Client: My target is the antitoxin component of a Bifidobacterium toxin-antitoxin system.

Target: MQRRYADQRFRDDTNLIRLAEHLARASRDANAVASAQELEADYMRFNSVAMDMVQAQEAVRKLSDGFLEEVPQLPWHELRGLRNAIVHEYDEIDPDALYVTATVDVPRLLAQLQPYLDAIED

Starting minibinder: MSRSSDGRLFLFINRDGGSYVALAEYTTPRKTVFVAFMIKGLEELIEKAREFLSKFSGDEELIEELIEEALEKLERRQ

Here is the predicted structure of the unmutated complex.
């Protein structure tokens, strides 16, 4: 890392941590119930998981293009599309998609992020 | 669900294709510490999750209850 890049690296690290925290919270909360039906019936949990997915996507938007280019092996298309993965047409949340995304895709994404998160927390 | 001396422990395990994924957490009001795994072998994944959780709690019975609960939920999702 060059010195001139240090301020951008700090902002990218901060947003990567925020991304991971929202994903982890969404996944934990979704995994407390056993099905998309149970998730939808628990209205407050349903909305909390959905909001964490939106906030995760917002954190991805704030990552610099330079960071994305330095780590091309991460699934940036999937990360950028987190909100689109959980909605139907007209931005209506799909409970089945939300549950599968939060309980399967998100843990996989977090596992892929883990080496880069570890590098921040020296 | 479960408490250590000053926080909560959490573990879930799920299947993703030919592998397993897991999220293990230690959460206090001030912070969350977590680790995520994707591992082909369920037994290896359980051992790594146990190792992480043991950093935050010496209550071995509590940790095994978390693992048992996670495995029961995994079976119900199949």
């Amino acid at each position: 890392m060059q010195r001139r890049y240090a301020d951008q690296r700090f902002r990218d690290d901060t947003n990567l941590i925020r991304l991971a925290e929202h994903l982890a919270r969404a996944s934990r909360d979704a995994n407390a119930v056993a099905s998309a039906q149970e998730l939808e019936a628990d209205y407050m949990r349903f909305n909390s998981v959905a909001m964490d997915m939106v906030q995760a996507q917002e954190a991805v938007r704030k990552l610099s293009d330079g960071f994305l280019e330095e780590v091309p092996q991460l699934p940036w298309h999937e990360l950028r599309g987190l909100r689109n993965a959980i909605v139907h047409e007209y931005d209506e949340i799909d409970p089945d998609a939300l549950y599968v995304t939060a309980t399967v895709d998100v843990p996989r994404l977090l596992a892929q992020l883990q080496p880069y998160l570890d590098a921040i927390e020296d | 669900m479960s408490r250590s001396s000053d926080g909560r422990l959490f573990l879930f395990i799920n299947r993703d294709g030919g592998s397993y994924v897991a999220l293990a957490e230690y959460t206090t009001p001030r912070k969350t510490v977590f680790v995520a795994f994707m591992i082909k072998g369920l037994e290896e994944l359980i051992e790594k999750a146990r190792e992480f959780l043991s950093k935050f709690s010496g209550d071995e019975e509590l940790i095994e209850e978390l693992i048992e609960e996670a495995l029961e939920k995994l079976e119900r999702r199949q």

Consultant: Every structure and outcome here is a computed prediction, unconfirmed by experiment.

Client: Does mutating the binder with Phe12→Ser and Ile46→Val reduce binding?

Consultant: No, predicted binding rises greatly, making this the best design so far. On the binder's first strand, Phe12 lay against target Ser27, Asn31 and Pro107. The small, polar serine hydrogen-bonds to Asn31, and binder Asn14 now does too. Position 46, in the first helix, has no lasting target contact, so serine is the likelier cause, though neither mutation is tested alone.

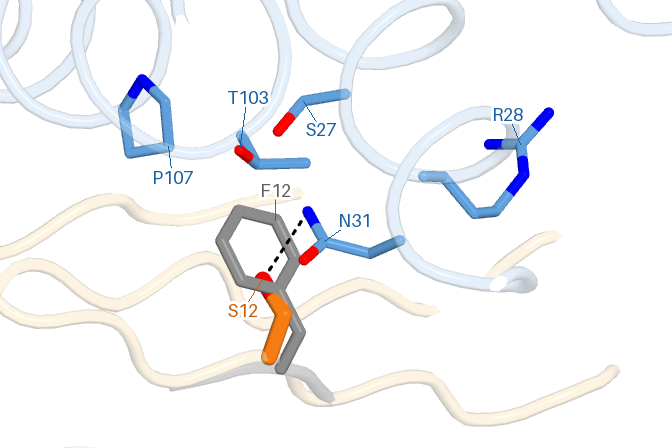
Phe12→Ser near target Ser27, Asn31 and Pro107, with the old side chain gray, the new orange and target residues blue. Here and below, any dashes link polar atoms that lie close in one sampled model; only those that persist from model to model count as bonds in the text.

Client: Would ordering Val21→Glu with Thr32→Gln give me a better binder?

Consultant: No, a far worse one is predicted, with no reliable bound arrangement. Second-strand Val21 rested on target Pro107 and Arg108, while third-strand Thr32 only grazed target Arg28. Burying a charge where valine sat may be the problem.

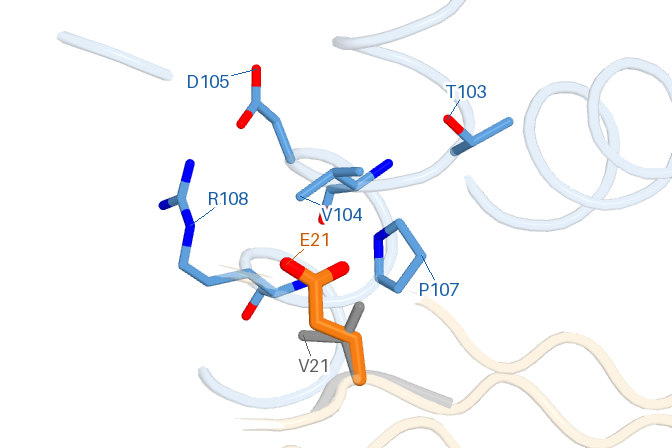
Val21→Glu overlaid on the earlier pose, near target Pro107 and Arg108.

Client: Quick question: does Phe37→Leu improve binding?

Consultant: No, predicted binding stays about the same, so it is not kept. Either side chain at this third-strand position only brushes target Ala111.

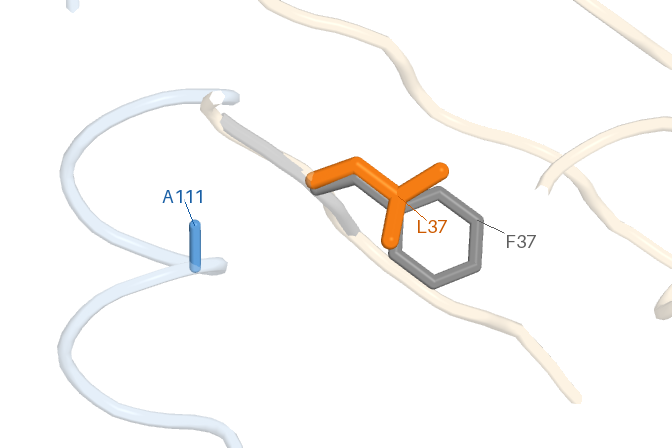
Phe37→Leu beside target Ala111.

Client: Which direction does binding move with Asn14→Asp, Val35→Leu, Phe37→Glu and Lys73→Leu?

Consultant: Sharply downward, in the prediction. First-strand Asn14 hydrogen-bonded to target Asn31 and the Thr103 backbone. Aspartate, lacking the amide's donor group, loses both bonds and rests on target Val104. In the binder's second helix, Leu73 trades a bond to the target's Asn31 backbone for contact with its Ala34. Binder positions 35 and 37 remain peripheral, so the lost bonds are the likelier cause.

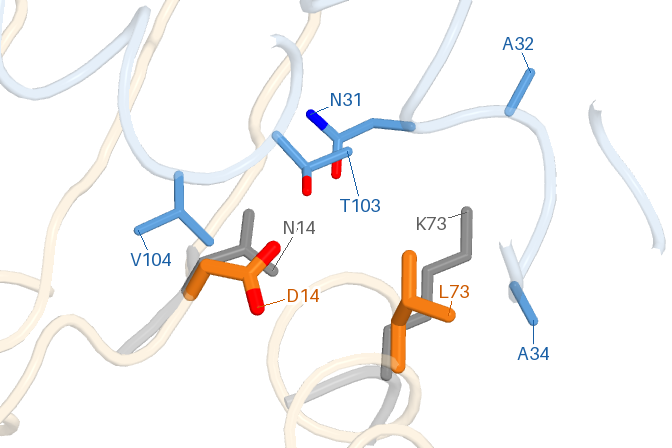
Asn14→Asp and Lys73→Leu near target Asn31, Ala34, Thr103 and Val104.

Client: Will the target be bound less tightly after Met38→His?

Consultant: No, tighter binding is predicted, and this becomes the best design so far. Both third-strand side chains lie against target Arg108. Binder Leu23 gains contact with target Ser27, while binder Phe10 leaves target Asn31. A flat ring may suit arginine's flat charged group, but the contacts alone don't explain the gain.

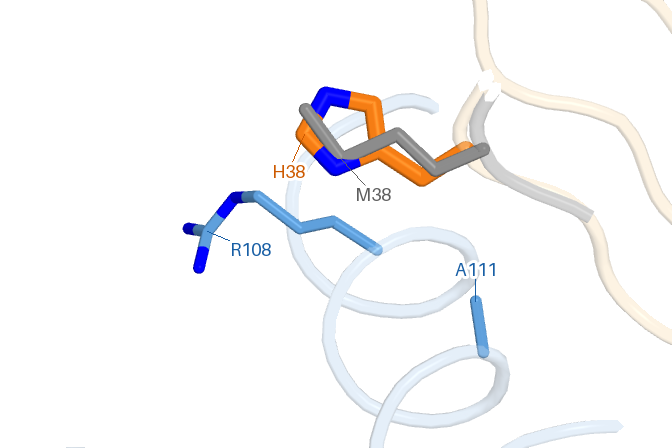
Met38→His near target Arg108 and Ala111.

Client: Does Lys73→Met reduce binding?

Consultant: No, predicted binding holds. Lysine now only skims target Asn31, whereas methionine settles against target Ala34. That nonpolar contact brings no evident benefit, so lysine stays.

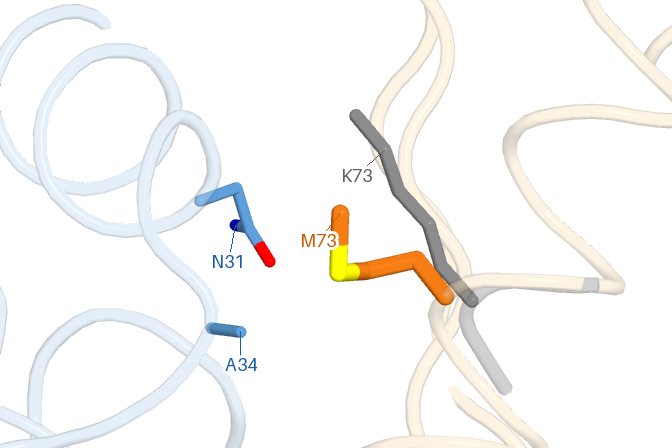
Lys73→Met near target Asn31 and Ala34.

Client: Would Ser12→Ile with Val21→Ala give me a better binder than I have now?

Consultant: No, expect a much worse one. Isoleucine cannot make serine's hydrogen bond to target Asn31, and binder Asn14 loses its bond there too. The shorter Ala21 no longer reaches target Val104, nor does binder Asp16. Either mutation could be responsible.

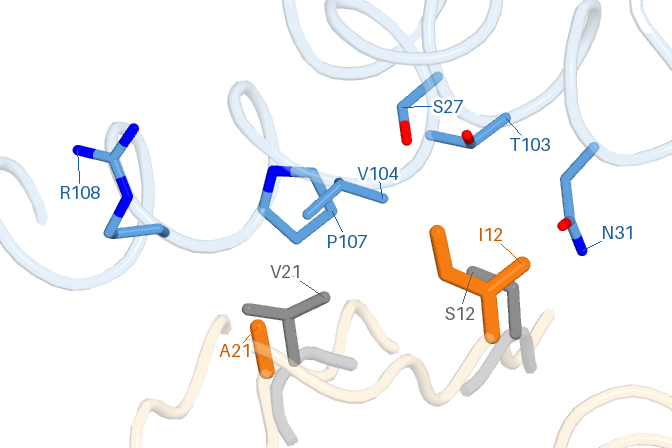
Val21→Ala and Ser12→Ile near target Asn31, Val104 and Pro107.

Client: Do Leu23→Tyr and Glu25→Arg make it bind better?

Consultant: No, predicted binding is far worse, and the binder's placement becomes uncertain. On the second strand, Leu23 touched target Ala24, Ser27 and Arg28, and Glu25 formed a salt bridge with that arginine. Tyrosine may crowd the site, and the reversed charge probably repels Arg28.

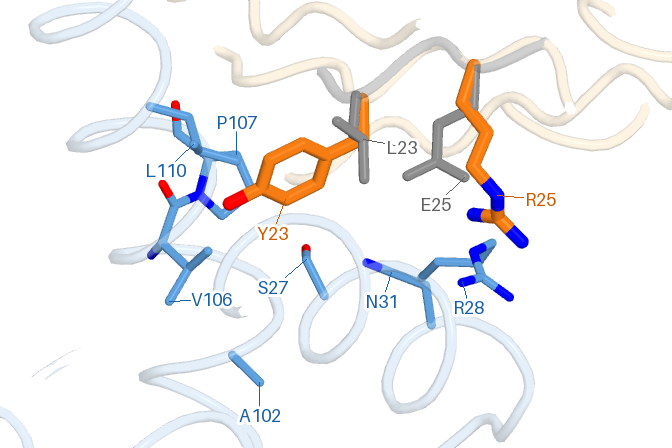
Leu23→Tyr and Glu25→Arg overlaid on the earlier pose, near target Ser27 and Arg28.

Client: Which way does binding move with Asp16→Glu and Arg77→Leu?

Consultant: Downward, as modelled. First-strand Glu16 preserves the salt bridge to target Arg108 and the contact with Val104. Second-helix Arg77 hydrogen-bonded to target Tyr99 and the Val33 backbone, which leucine's side chain cannot do. That loss seems the likelier cause.

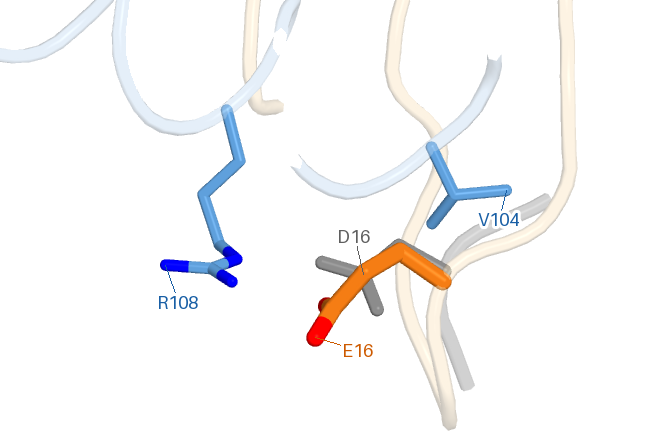
Asp16→Glu near target Val104 and Arg108.

Client: Will the target be held less tightly after Tyr26→Phe, Val35→Arg, Phe37→Leu and Lys55→Arg?

Consultant: No, about equally tightly by prediction, so this mutant is set aside. Binder positions 26, in the second strand, and 55, in the first helix, make no sustained target contact. On the third strand, Arg35 meets target Gln114 as valine did, and Leu37 stays marginal.

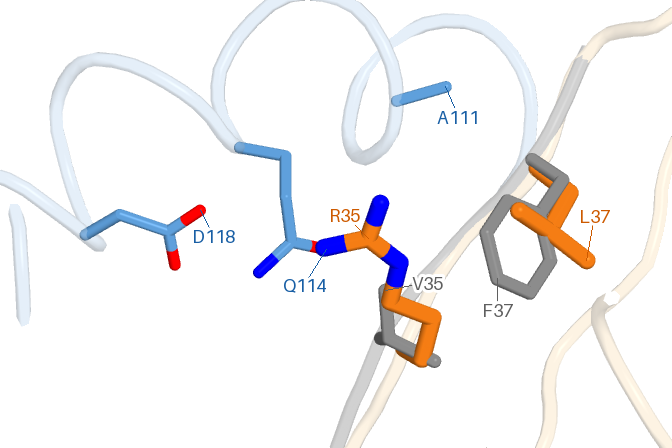
Val35→Arg and Phe37→Leu near target Ala111 and Gln114.

Client: Does Arg77→Lys reduce binding?

Consultant: No, computed binding holds, and the best design so far is unchanged. Lysine keeps the hydrogen bond to target Tyr99 and bonds to target Asn31 in place of Val33, suggesting that either long donor serves.

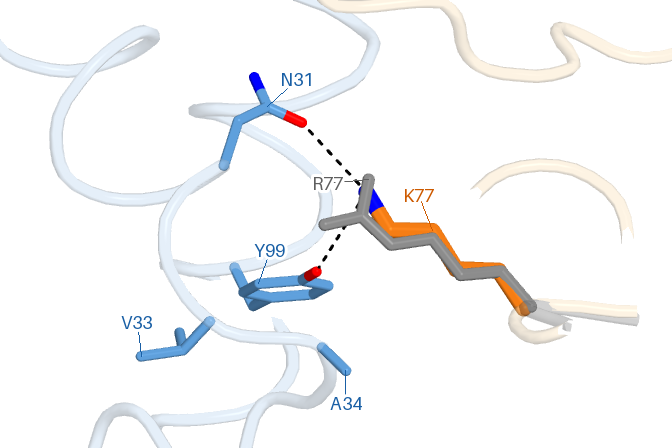
Arg77→Lys near target Asn31, Val33 and Tyr99.

Client: Would ordering Phe10→His, Asp16→Glu, Leu23→Met and Phe34→Glu get me a better binder?

Consultant: No, a far worse one is predicted, with no dependable docking. Third-strand Phe34 covered target Ala20, Ala24, Leu110 and Leu117, a nonpolar patch ill-suited to glutamate. That is a plausible cause, but the other mutations also alter contact residues, including first-strand Phe10, which lay on target Arg28.

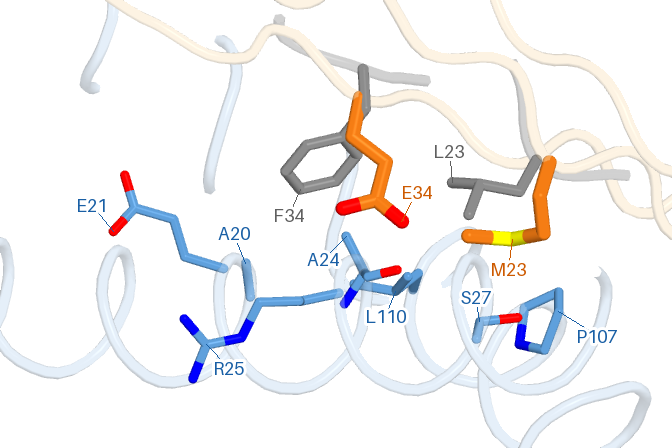
Phe34→Glu and Leu23→Met overlaid on the earlier pose, near target Ala20, Ala24 and Leu110.

Client: Do Thr27→Val, Val35→Arg, Phe37→Leu and Arg77→Lys improve binding?

Consultant: Yes, predicted binding goes up, and all four enter the best design so far. Second-strand Val27 leans on target Arg28, where threonine had no stable contact. Binder Phe34 gains a backbone hydrogen bond to target Gln114, and Lys77 again bonds to target Asn31 and Tyr99. The other three mutations appeared in neutral mutants, which points to Val27, though the combination may matter.

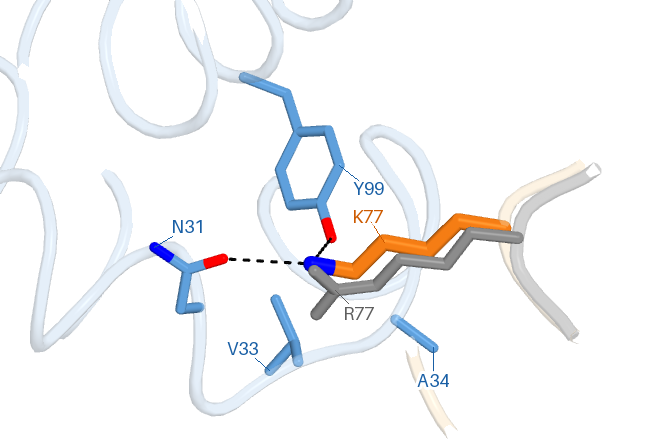
Arg77→Lys with target Asn31, Val33, Ala34 and Tyr99.

Client: Which direction does binding take with Leu23→Phe and Lys77→His?

Consultant: Downward, by prediction. Phe23 keeps leucine's contacts with target Ala24 and Leu110 and adds Ser27 and Arg28. The shorter His77 bonds to the target's Ala34 backbone but gives up Asn31 and Tyr99, and binder Phe34 loses its bond to target Gln114. The added packing apparently fails to compensate.

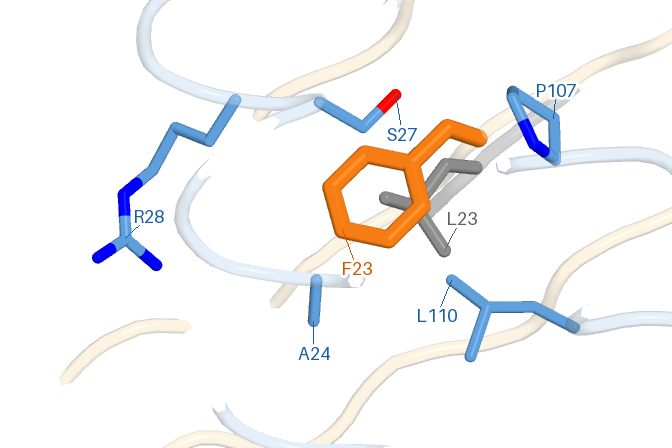
Leu23→Phe near target Ala24, Ser27, Arg28 and Leu110.

Client: Will binding be less tight after Asn14→Met, Asp16→Ile, Val21→Ile and Phe34→Ile?

Consultant: Yes, far less tight in the prediction, with no convincing bound position. The mutant removes the side chains that bonded to target Asn31, Thr103 and Arg108, enlarges binder Val21 and takes the ring off the nonpolar patch. Their effects can't be separated.

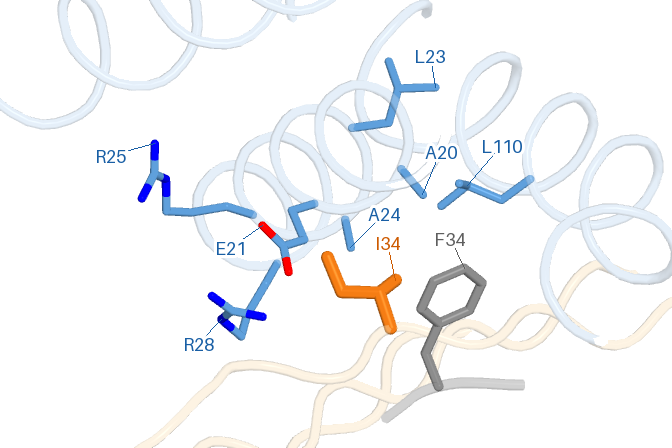
Phe34→Ile overlaid on the earlier pose, near target Ala20, Ala24 and Leu110.

Client: Do Arg15→Ile, Val21→Ile, Ala36→Phe and His38→Asn reduce binding?

Consultant: Yes, predicted binding falls steeply. Third-strand Ala36 sat against target Leu110 and Ala111, with a backbone hydrogen bond to Gln114 that Phe36 loses. Binder positions 21 and 38 both leave target Arg108, and Asp16's salt bridge to it breaks. First-strand position 15 stays peripheral. Added bulk may be pushing the sheet out of place.

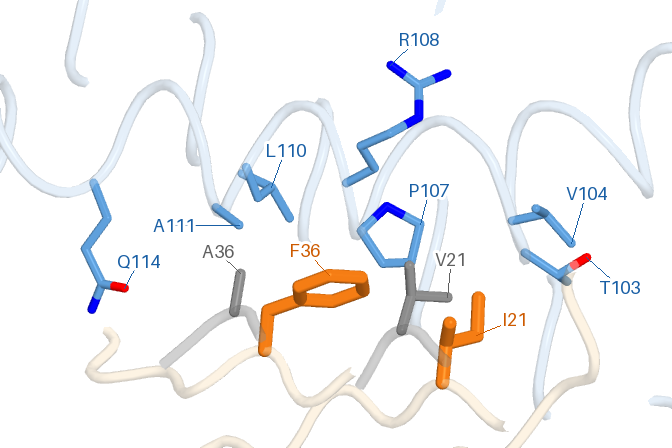
Ala36→Phe and Val21→Ile near target Pro107, Arg108, Ala111 and Gln114.

Client: Would ordering Val21→Ile alone give me a better binder?

Consultant: No, a worse one is expected. Isoleucine keeps target Val104 and Pro107 but loses Arg108. It is only one carbon larger than valine, which suggests a closely fitted site.

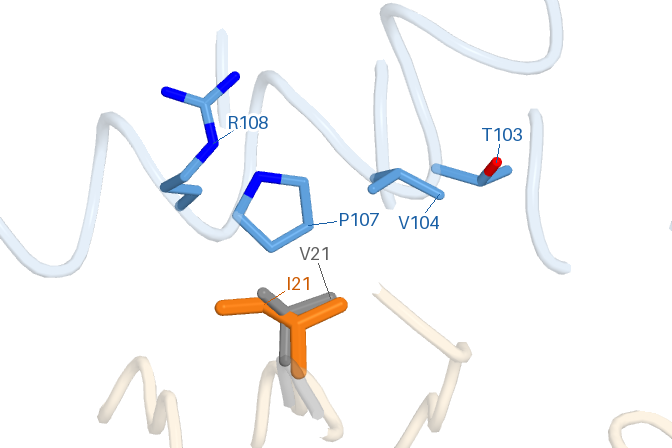
Val21→Ile near target Val104, Pro107 and Arg108.

Client: Does pairing Ser12→Leu with Val21→Ile improve binding?

Consultant: No, modelled binding is far worse. Leu12 touches target Asn31 and Pro107, but binder positions 12 and 14 both lose their hydrogen bonds to Asn31, and Ile21 loses target Val104. The drop exceeds that of Val21→Ile alone, supporting a role for serine.

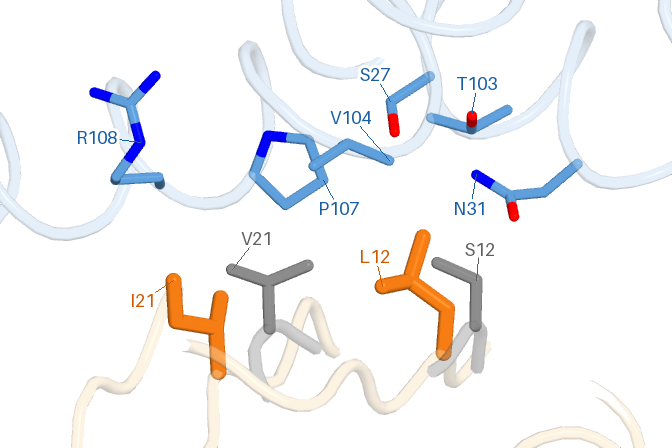
Val21→Ile and Ser12→Leu near target Asn31, Val104 and Pro107.

Client: Will the target be bound less tightly after Phe10→Gln, Asp16→Ile, Val21→Leu and His38→Trp?

Consultant: Yes, much less tightly by prediction, and no trustworthy complex emerges. Binder Asp16, Val21 and His38 all met target Arg108, so removing the acid while enlarging its neighbours may disrupt that site. The binder also gives up the ring that lay on target Arg28.

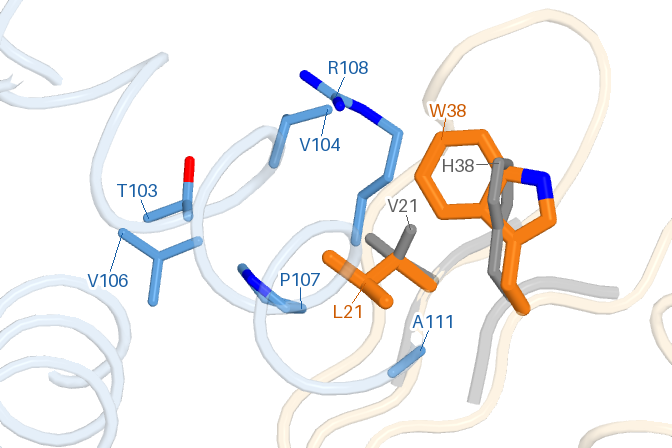
Val21→Leu and His38→Trp overlaid on the earlier pose, near target Pro107 and Arg108.

Client: Which design is best overall?

Consultant: The one carrying Phe12→Ser, Thr27→Val, Val35→Arg, Phe37→Leu, Met38→His, Ile46→Val and Arg77→Lys. It is predicted to bind far better than the start, with a confidently modelled interface.

Final sequence: MSRSSDGRLFLSINRDGGSYVALAEYVTPRKTVFRALHIKGLEELVEKAREFLSKFSGDEELIEELIEEALEKLERKQ

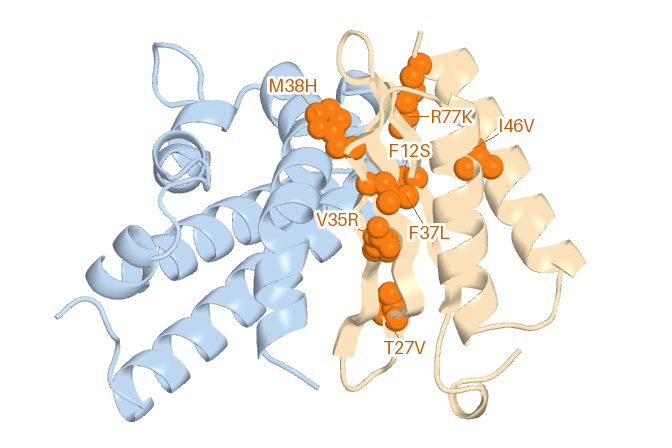
The final complex, with the target pale blue, the binder pale orange and side chains that differ from the start as orange spheres.

Client: What does this target want from a binder?

Consultant: The predictions favor three strands laid against its helices, with closely fitted nonpolar side chains. That means valine at binder position 21 against target Val104, Pro107 and Arg108, and binder Leu23, Phe34 and a small Ala36 around target Leu110. The third strand's backbone bonds to target Gln114.

They also favor specific polar partners: binder Ser12 and Asn14 for target Asn31, and a long donor, lysine or arginine, at binder position 77 for target Tyr99. Both contacted target arginines get an acid plus packing: binder Asp16 and His38 for Arg108, and binder Glu25, Phe10 and Val27 for Arg28.

In the binder, they disfavor large nonpolar residues at 12, resizing Val21, charge at 21 or 34, bulk at 36 and removing either acid, though most of that evidence comes from combined mutations. Positions 35, 37 and 73 tolerate some substitutions with little predicted effect.